# Side-chain swaps in a minibinder against a Korravirus ssDNA binding protein

The target is the ssDNA binding protein from Korravirus.

Target sequence: MPKLNKKLAAAVETAEVVSGDFPLLDNGYYYAQLGDVEVQDGNYAPVWNATLENLHKQSTNEKASGKQWLRLNVVSDEKAPANYTNGDKKWASFHSMSQGQLRGFFEAFGYTPDSDTDEMRGEWALIKVGTRIISSGDRKGEKVNEVKSIGPVPDDFDSTELEPEGDDTF

Starting binder sequence: SSEEERRKYFANFLLDKILYYAVIDGDKDRAISLGKDALEDLLTFQAPPFTKEAFIELIEETIEDYKGDEEAVEVLKEFLEYVKSQ

The two are predicted to dock like this:
């Protein structure tokens, strides 16, 4: 049976128990760089899953661990698909919410909606990170982070003032 | 100011997200959580100002934008009354 050595066991014993791959972030505002945007299937429309990387707490410029994700519905058709049964007015609202969120996403990085997201990689935005409790499924009751909103960085934002990646002391 | 306009982007994105969860996804608990977090941010102002009055005006504009969807308008009106009561 595998056993941790004494030094590693001591470090593990003092470690915080965390949810998912990384510790929970404090609620608040973070600078984030756009990483990859992956296209996924949604129930009624494609979903873009945007990776947000290199998080820095806005209040301290300190590097935060881990990544965040922003899911965006991409509703391109004004007409509802056949499997959408909640009516045309509801679909029109969904289309409008999608267009508003997609516009907000591009504007947050300083781009227009006709941009290729590959050209936006490495650009900075400001995100609001919060916490929610998962309400159903295998993870019910688990506390997780959520990207609550996104917008442009302040006019005086200067990425050279952010805490750099630490030395490789781990 | 440009900072007020920047804050408006945050508020608009948030309102569309609240509407999506409340009206489209049917996850009202998540929509309420988002709305309460937004109001807490406004009231504590850890960053340059976006006043409660400006947020009320934005919600009222959003109601007009969604006037063809009675459920969306009802959600926005309920949230508006909550914001006014705080």
């Amino acid at each position: 049976m595998p056993k941790l050595n004494k030094k590693l066991a001591a470090a593990v014993e003092t470690a915080e128990v965390v949810s998912g791959d990384f510790p929970l972030l404090d609620n608040g505002y973070y600078y984030a760089q756009l990483g990859d945007v992956e296209v996924q299937d949604g129930n009624y429309a494609p979903v873009w899953n945007a990776t947000l990387e290199n998080l820095h707490k806005q209040s301290t410029n300190e590097k935060a661990s881990g990544k965040q994700w922003l899911r965006l519905n991409v509703v391109s058709d004004e007409k509802a698909p056949a499997n959408y049964t909640n009516g045309d007015k509801k679909w029109a609202s969904f289309h409008s919410m999608s267009q508003g969120q997609l516009r907000g996403f591009f504007e947050a990085f300083g781009y227009t909606p006709d941009s290729d997201t590959d050209e936006m990689r490495g650009e900075w935005a400001l995100i609001k990170v919060g916490t929610r409790i998962i309400s159903s499924g295998d993870r019910k009751g688990e506390k997780v982070n959520e990207v609550k909103s996104i917008g442009p960085v302040p006019d005086d934002f200067d990425s050279t003032e952010l805490e750099p990646e630490g030395d490789d002391t781990f | 100011s440009s900072e007020e306009e920047r804050r408006k982007y945050f508020a608009n994105f948030l309102l569309d997200k609240i509407l999506y969860y409340a009206v489209i996804d049917g996850d009202k608990d998540r929509a309420i959580s988002l709305g309460k977090d937004a109001l807490e941010d406004l009231l504590t102002f850890q960053a340059p100002p976006f006043t409660k009055e400006a947020f009320i005006e934005l919600i009222e504009e959003t109601i007009e934008d969604y006037k063809g969807d009675e459920e969306a308008v009802e959600v926005l009106k309920e949230f508006l009354e909550y914001v006014k009561s705080q």

All structures and binding effects here are computed, so experiments might show something different.

1. D37Q, in the binder's second helix, is predicted to impair binding. Asp37 forms a salt bridge with target Lys148, whereas the neutral glutamine only rests against it. A separate bridge, from binder Asp69 to target Lys90, also disappears. The lost charge pairing probably explains the cost, and the starting design remains the parent sequence.

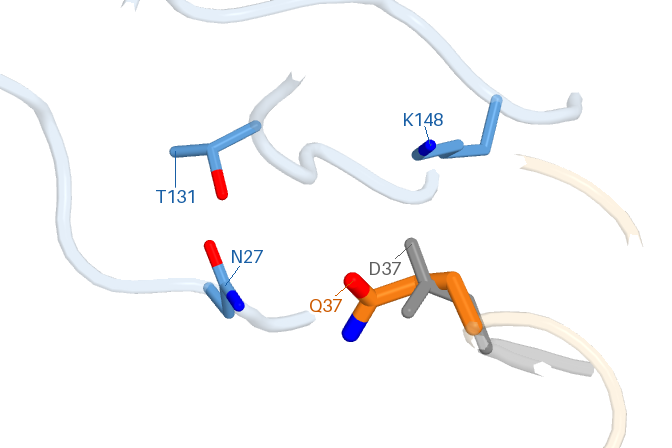
D37Q with target Asn27, Thr131 and Lys148, showing the old side chain in gray, the new one in orange and target residues in blue. Here and below, any dashes link polar atoms that lie close in one sampled model; the text goes by what most predictions agree on, which may be fewer bonds.

2. With I24L, in the first helix, predicted binding is far weaker. Ile24 nestles against target Lys90, Phe94 and Met97, but the leucine variant cannot be placed reliably. Since size and hydrophobicity are conserved, the shape of isoleucine seems to matter.

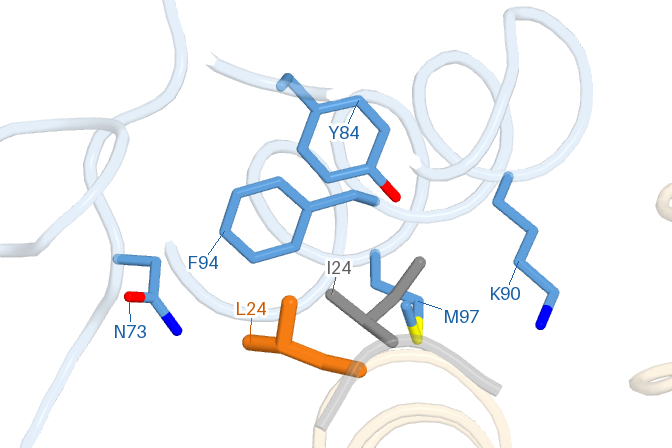
I24L among target Asn73, Tyr84, Lys90, Phe94 and Met97.

3. I24W, at the same position, is predicted to impair binding severely. No trustworthy arrangement replaces the contacts with target Lys90, Phe94 and Met97. The bulky indole presumably cannot reproduce the fit of a compact, beta-branched side chain, so Ile24 stays.

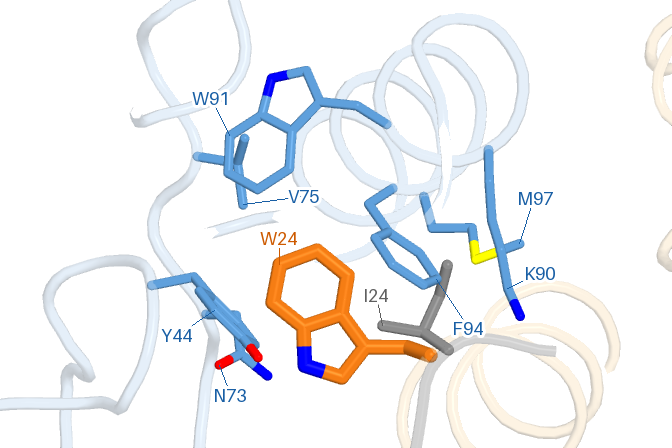
I24W with nearby target residues, including Lys90, Trp91, Phe94 and Met97.

4. D69M, in the loop before the fourth helix, is predicted to improve binding. Aspartate makes a salt bridge with target Lys90 and a hydrogen bond to Ser93; methionine instead lies along Ala92, Ser93 and Ser96 of that target helix. Binder Lys17 also gains contact with target Lys148, and binder Glu70 pairs with target Lys89. A flexible nonpolar chain may suit these small helical residues, though the other gains could contribute. This variant becomes the parent sequence.

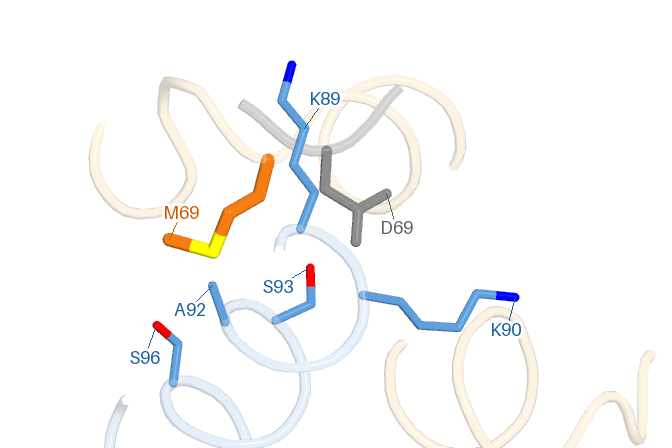
D69M beside target Lys89, Lys90, Ala92, Ser93 and Ser96.

5. The first-helix swap F10L makes predicted binding much weaker. Phe10 sits among target Tyr29, Leu126, Ser149, Ile150 and Gly151, with a backbone hydrogen bond to Ser149. With leucine, the binder docks differently and this position has no stable partner. A broad, flat ring probably covers these strands better, and Phe10 is retained.

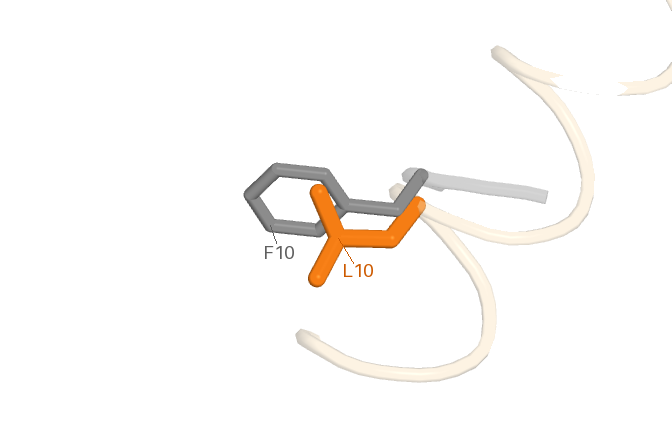
F10L, with the parent overlaid on the variant's pose and no target residue near enough to draw.

6. F13T, one helical turn along, is predicted to impair binding greatly. Phe13 reaches between the target's strands (Leu70, Leu72, Ser149, Ile150) and helix (Gln101, Gly104). Threonine holds none of these contacts, and the binder shifts. It is likely too small and polar for the site, and the swap is dropped.

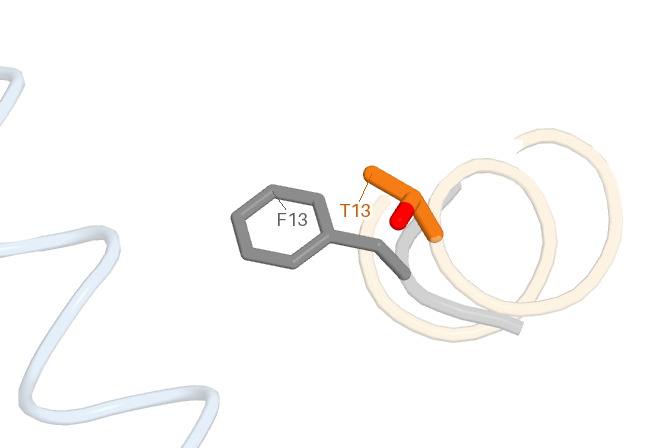
F13T, with the parent superposed on the variant's pose and no target residue in range.

7. Predicted binding is far weaker with F13V. Like threonine, valine makes no lasting target contact in an altered complex. Being nonpolar is apparently insufficient without the reach and shape of the phenyl ring, so the parent sequence stands.

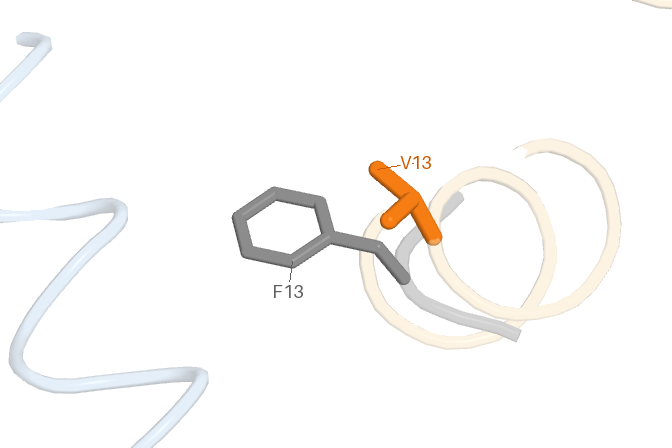
F13V, with the parent laid over the variant's pose and no target residue close enough to show.

8. R6K, early in the first helix, leaves predicted binding about the same. Arg6 lies against target Pro152 and Pro154. Lysine keeps the former contact, hydrogen-bonds to the backbone of target Val153 and pairs with target Asp155. Binder Glu3 gains a hydrogen bond to that aspartate's backbone but approaches its negative charge. The gains and losses may cancel, and Arg6 stays.

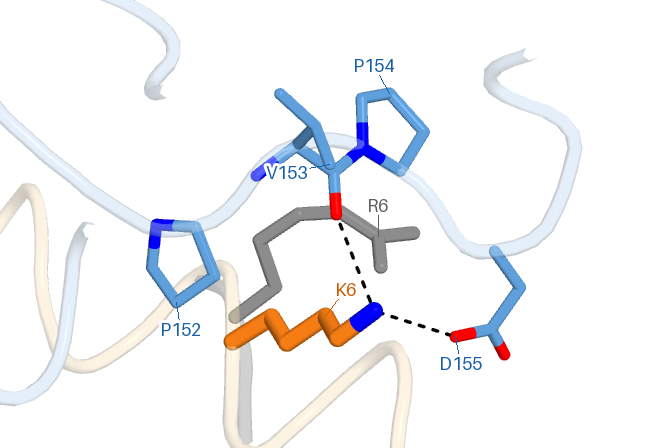
R6K alongside target Pro152, Val153, Pro154 and Asp155.

9. E71W, in the fourth helix, is predicted to impair binding sharply. Glu71 supplies the parent's remaining salt bridge to target Lys90. Tryptophan finds no consistent partner, and the binder sits differently. Loss of the negative charge is a plausible cause, and the swap is discarded.

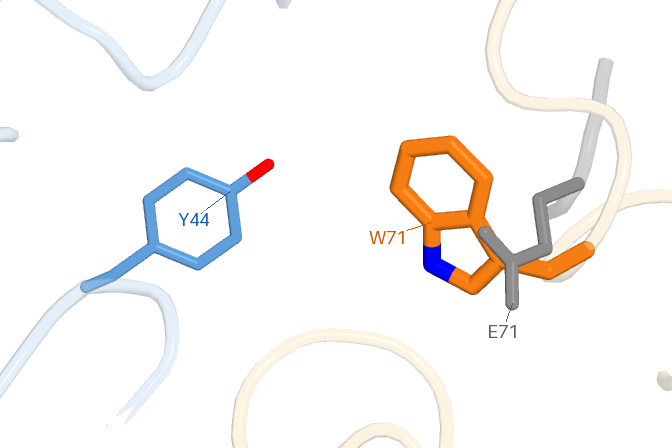
E71W with target Tyr44, the parent overlaid on the variant's pose.

10. This step makes A38Q in the second helix, and predicted binding is much weaker. Ala38 only grazes target Lys128, and the glutamine variant has no dependable placement. A longer polar chain might crowd the interface or the binder's own helices, but the contacts do not settle the cause. Alanine is kept.

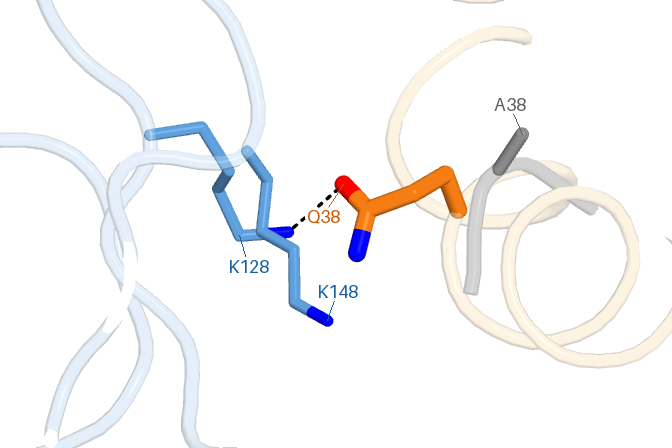
A38Q near target Lys128 and Lys148.

11. E70D, at the start of the fourth helix, has little effect on predicted binding. The shorter aspartate preserves the salt bridge to target Lys89 but gives up glutamate's packing against it, while binder Phe45 picks up contact with target Tyr29. Either acid seems adequate, and the parent sequence keeps Glu70.

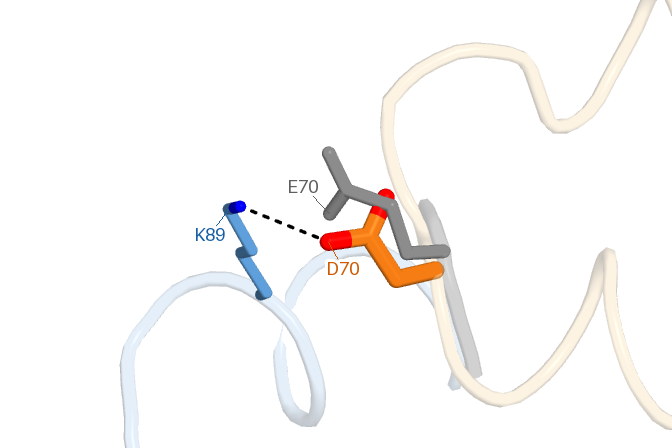
E70D next to target Lys89.

12. With R7N, in the first helix, predicted binding is essentially unchanged. Arg7 hydrogen-bonds to target Tyr29 in the starting design but has no persistent contact in the current parent, and asparagine makes none either. Binder Asp41 loses its packing against target Lys128 at no evident cost. The swap is not carried forward.

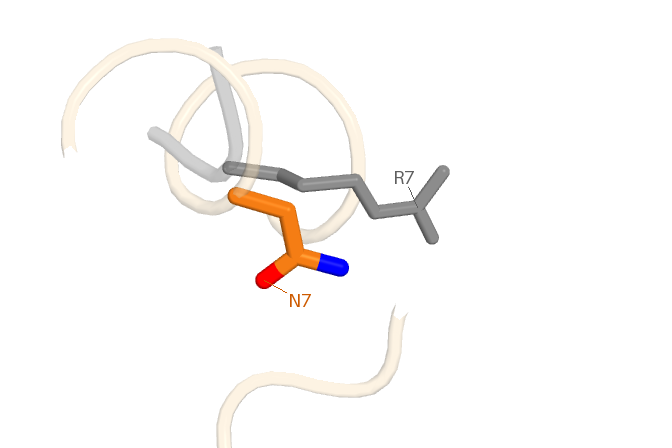
R7N, with no target residue close enough to draw.

13. F13Y, in the first helix, is predicted to impair binding heavily. The binder adopts another orientation, in which tyrosine meets target Met97 instead of the site lined by target Leu70, Leu72 and Ile150. Only a hydroxyl has been added, which suggests that the site lacks the room or a hydrogen-bonding partner for it. Phe13 remains.

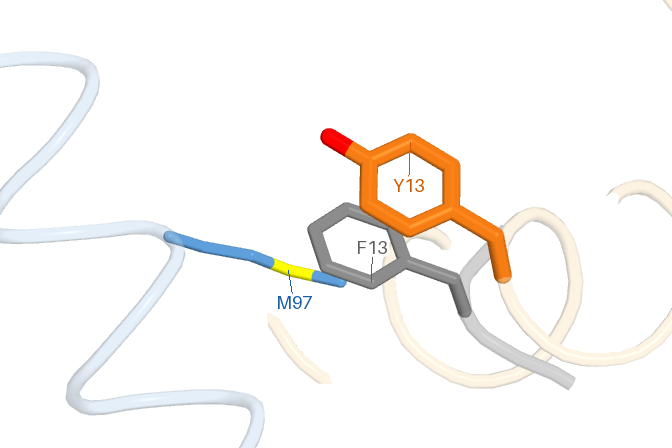
F13Y with target Met97, the parent superposed on the variant's pose.

14. The fourth-helix swap E71R gives far weaker predicted binding. It puts a positive charge where glutamate pairs with target Lys90, and no credible complex emerges. Repulsion may contribute, but together with the tryptophan result this points to a need for the acid, which is retained.

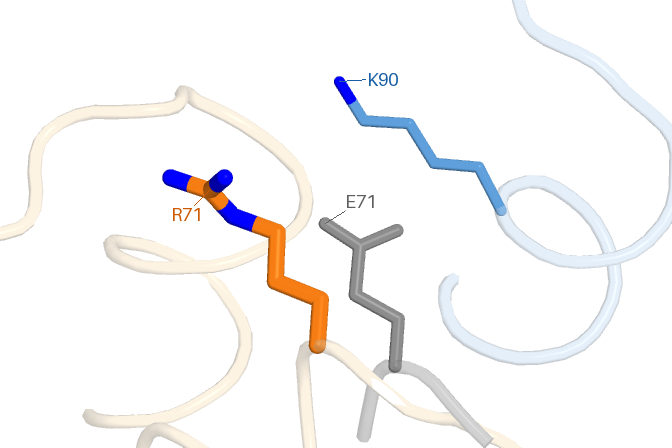
E71R beside target Lys90.

15. For L14I, in the first helix, predicted binding is much weaker. Leu14 merely brushes target Lys148 and Ser149, yet with isoleucine the binder is repositioned and the residue has no stable target contact. Such light contacts hardly explain the loss; beta branching might disturb the helix or its packing within the binder. The parent sequence is unchanged.

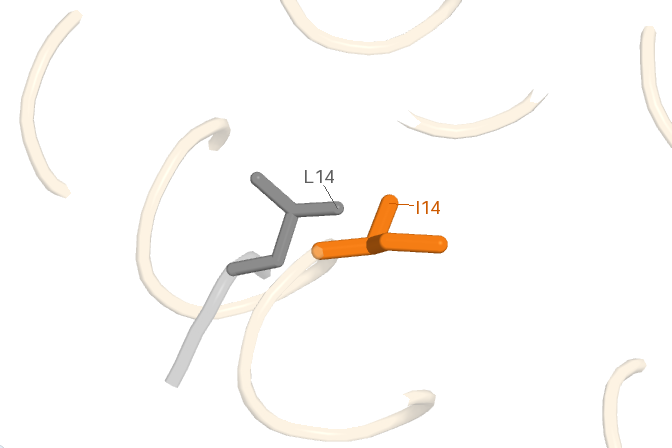
L14I, with the parent laid over the variant's pose and no target residue within drawing range.

16. F13H, at the neighboring position, is predicted to impair binding severely. Histidine only skims target Met97 in a rearranged complex, with none of phenylalanine's contacts. Its ring is probably too small and polar for that largely hydrophobic site, and the swap is set aside.

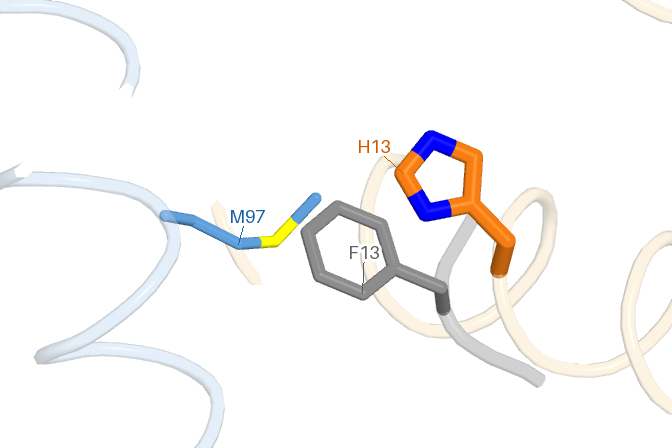
F13H with target Met97, the parent overlaid on the variant's pose.

17. Y20N, further along the first helix, makes predicted binding far weaker. Tyr20 leans on target Phe94, while the asparagine variant cannot be docked with any certainty. A short amide presumably cannot replace the contact between aromatic rings, so Tyr20 stays.

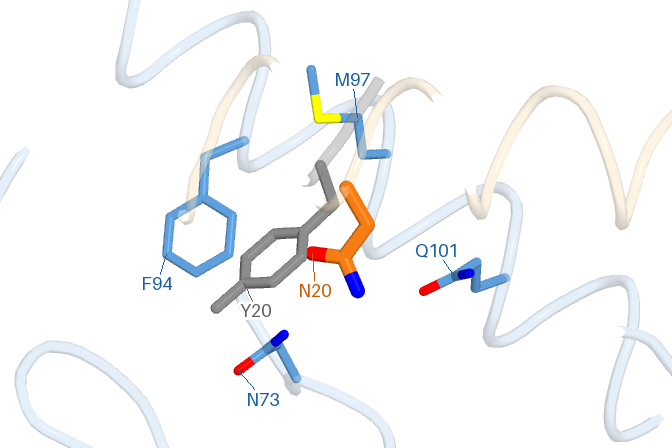
Y20N with target Asn73, Phe94, Met97 and Gln101, the variant laid onto the parent's pose.

18. Y9I, in the first helix, is predicted to improve binding. Tyr9 touches target Glu107 and Pro152 and hydrogen-bonds to the glutamate; isoleucine keeps only the proline contact. Binder Val23 meanwhile trades its packing against target Lys90 for a backbone hydrogen bond to it. A compact aliphatic chain may suit the proline, though the contacts do not clearly explain the gain. The swap is kept.

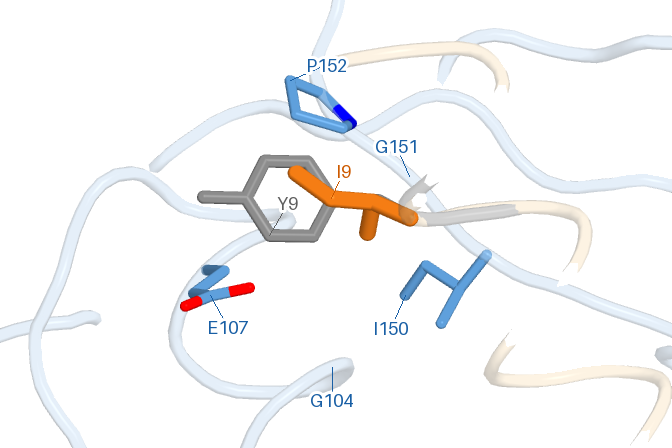
Y9I near target Gly104, Glu107, Ile150, Gly151 and Pro152.

The best design overall carries Y9I/D69M. Its predicted binding is far stronger than that of the starting design, and its interface is modelled with confidence.

Final binder sequence: SSEEERRKIFANFLLDKILYYAVIDGDKDRAISLGKDALEDLLTFQAPPFTKEAFIELIEETIEDYKGMEEAVEVLKEFLEYVKSQ

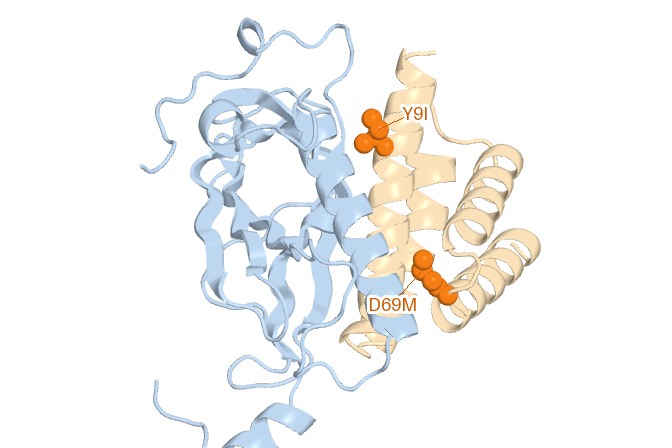
The whole final complex, with the target in pale blue, the binder in pale orange and the Y9I/D69M side chains as orange spheres.

The predictions favor a binder whose first helix presents closely fitted hydrophobic side chains. Phe10 covers the target strands around Tyr29 and Leu126, and Phe13 fills the site by target Leu70, Leu72 and Ile150. Tyr20 and Ile24 meet target Phe94, with the isoleucine also reaching target Lys90 and Met97. Toward the ends of the interface, nonpolar residues are preferred over the original hydrogen-bonding ones: Ile9 against target Pro152, and Met69 along target Ala92, Ser93 and Ser96.

Around this core, the predictions favor acids facing the target's lysines, especially binder Asp37 at Lys148 and binder Glu71 at Lys90. Either acid serves at binder position 70, opposite target Lys89, and binder positions 6 and 7 tolerate the swaps tried. The changes to avoid are removing the charge of binder Asp37 or Glu71, shrinking the core aromatics, adding polarity at Phe13, reshaping Ile24 or Leu14 even with an isomer, and enlarging Ala38 to glutamine.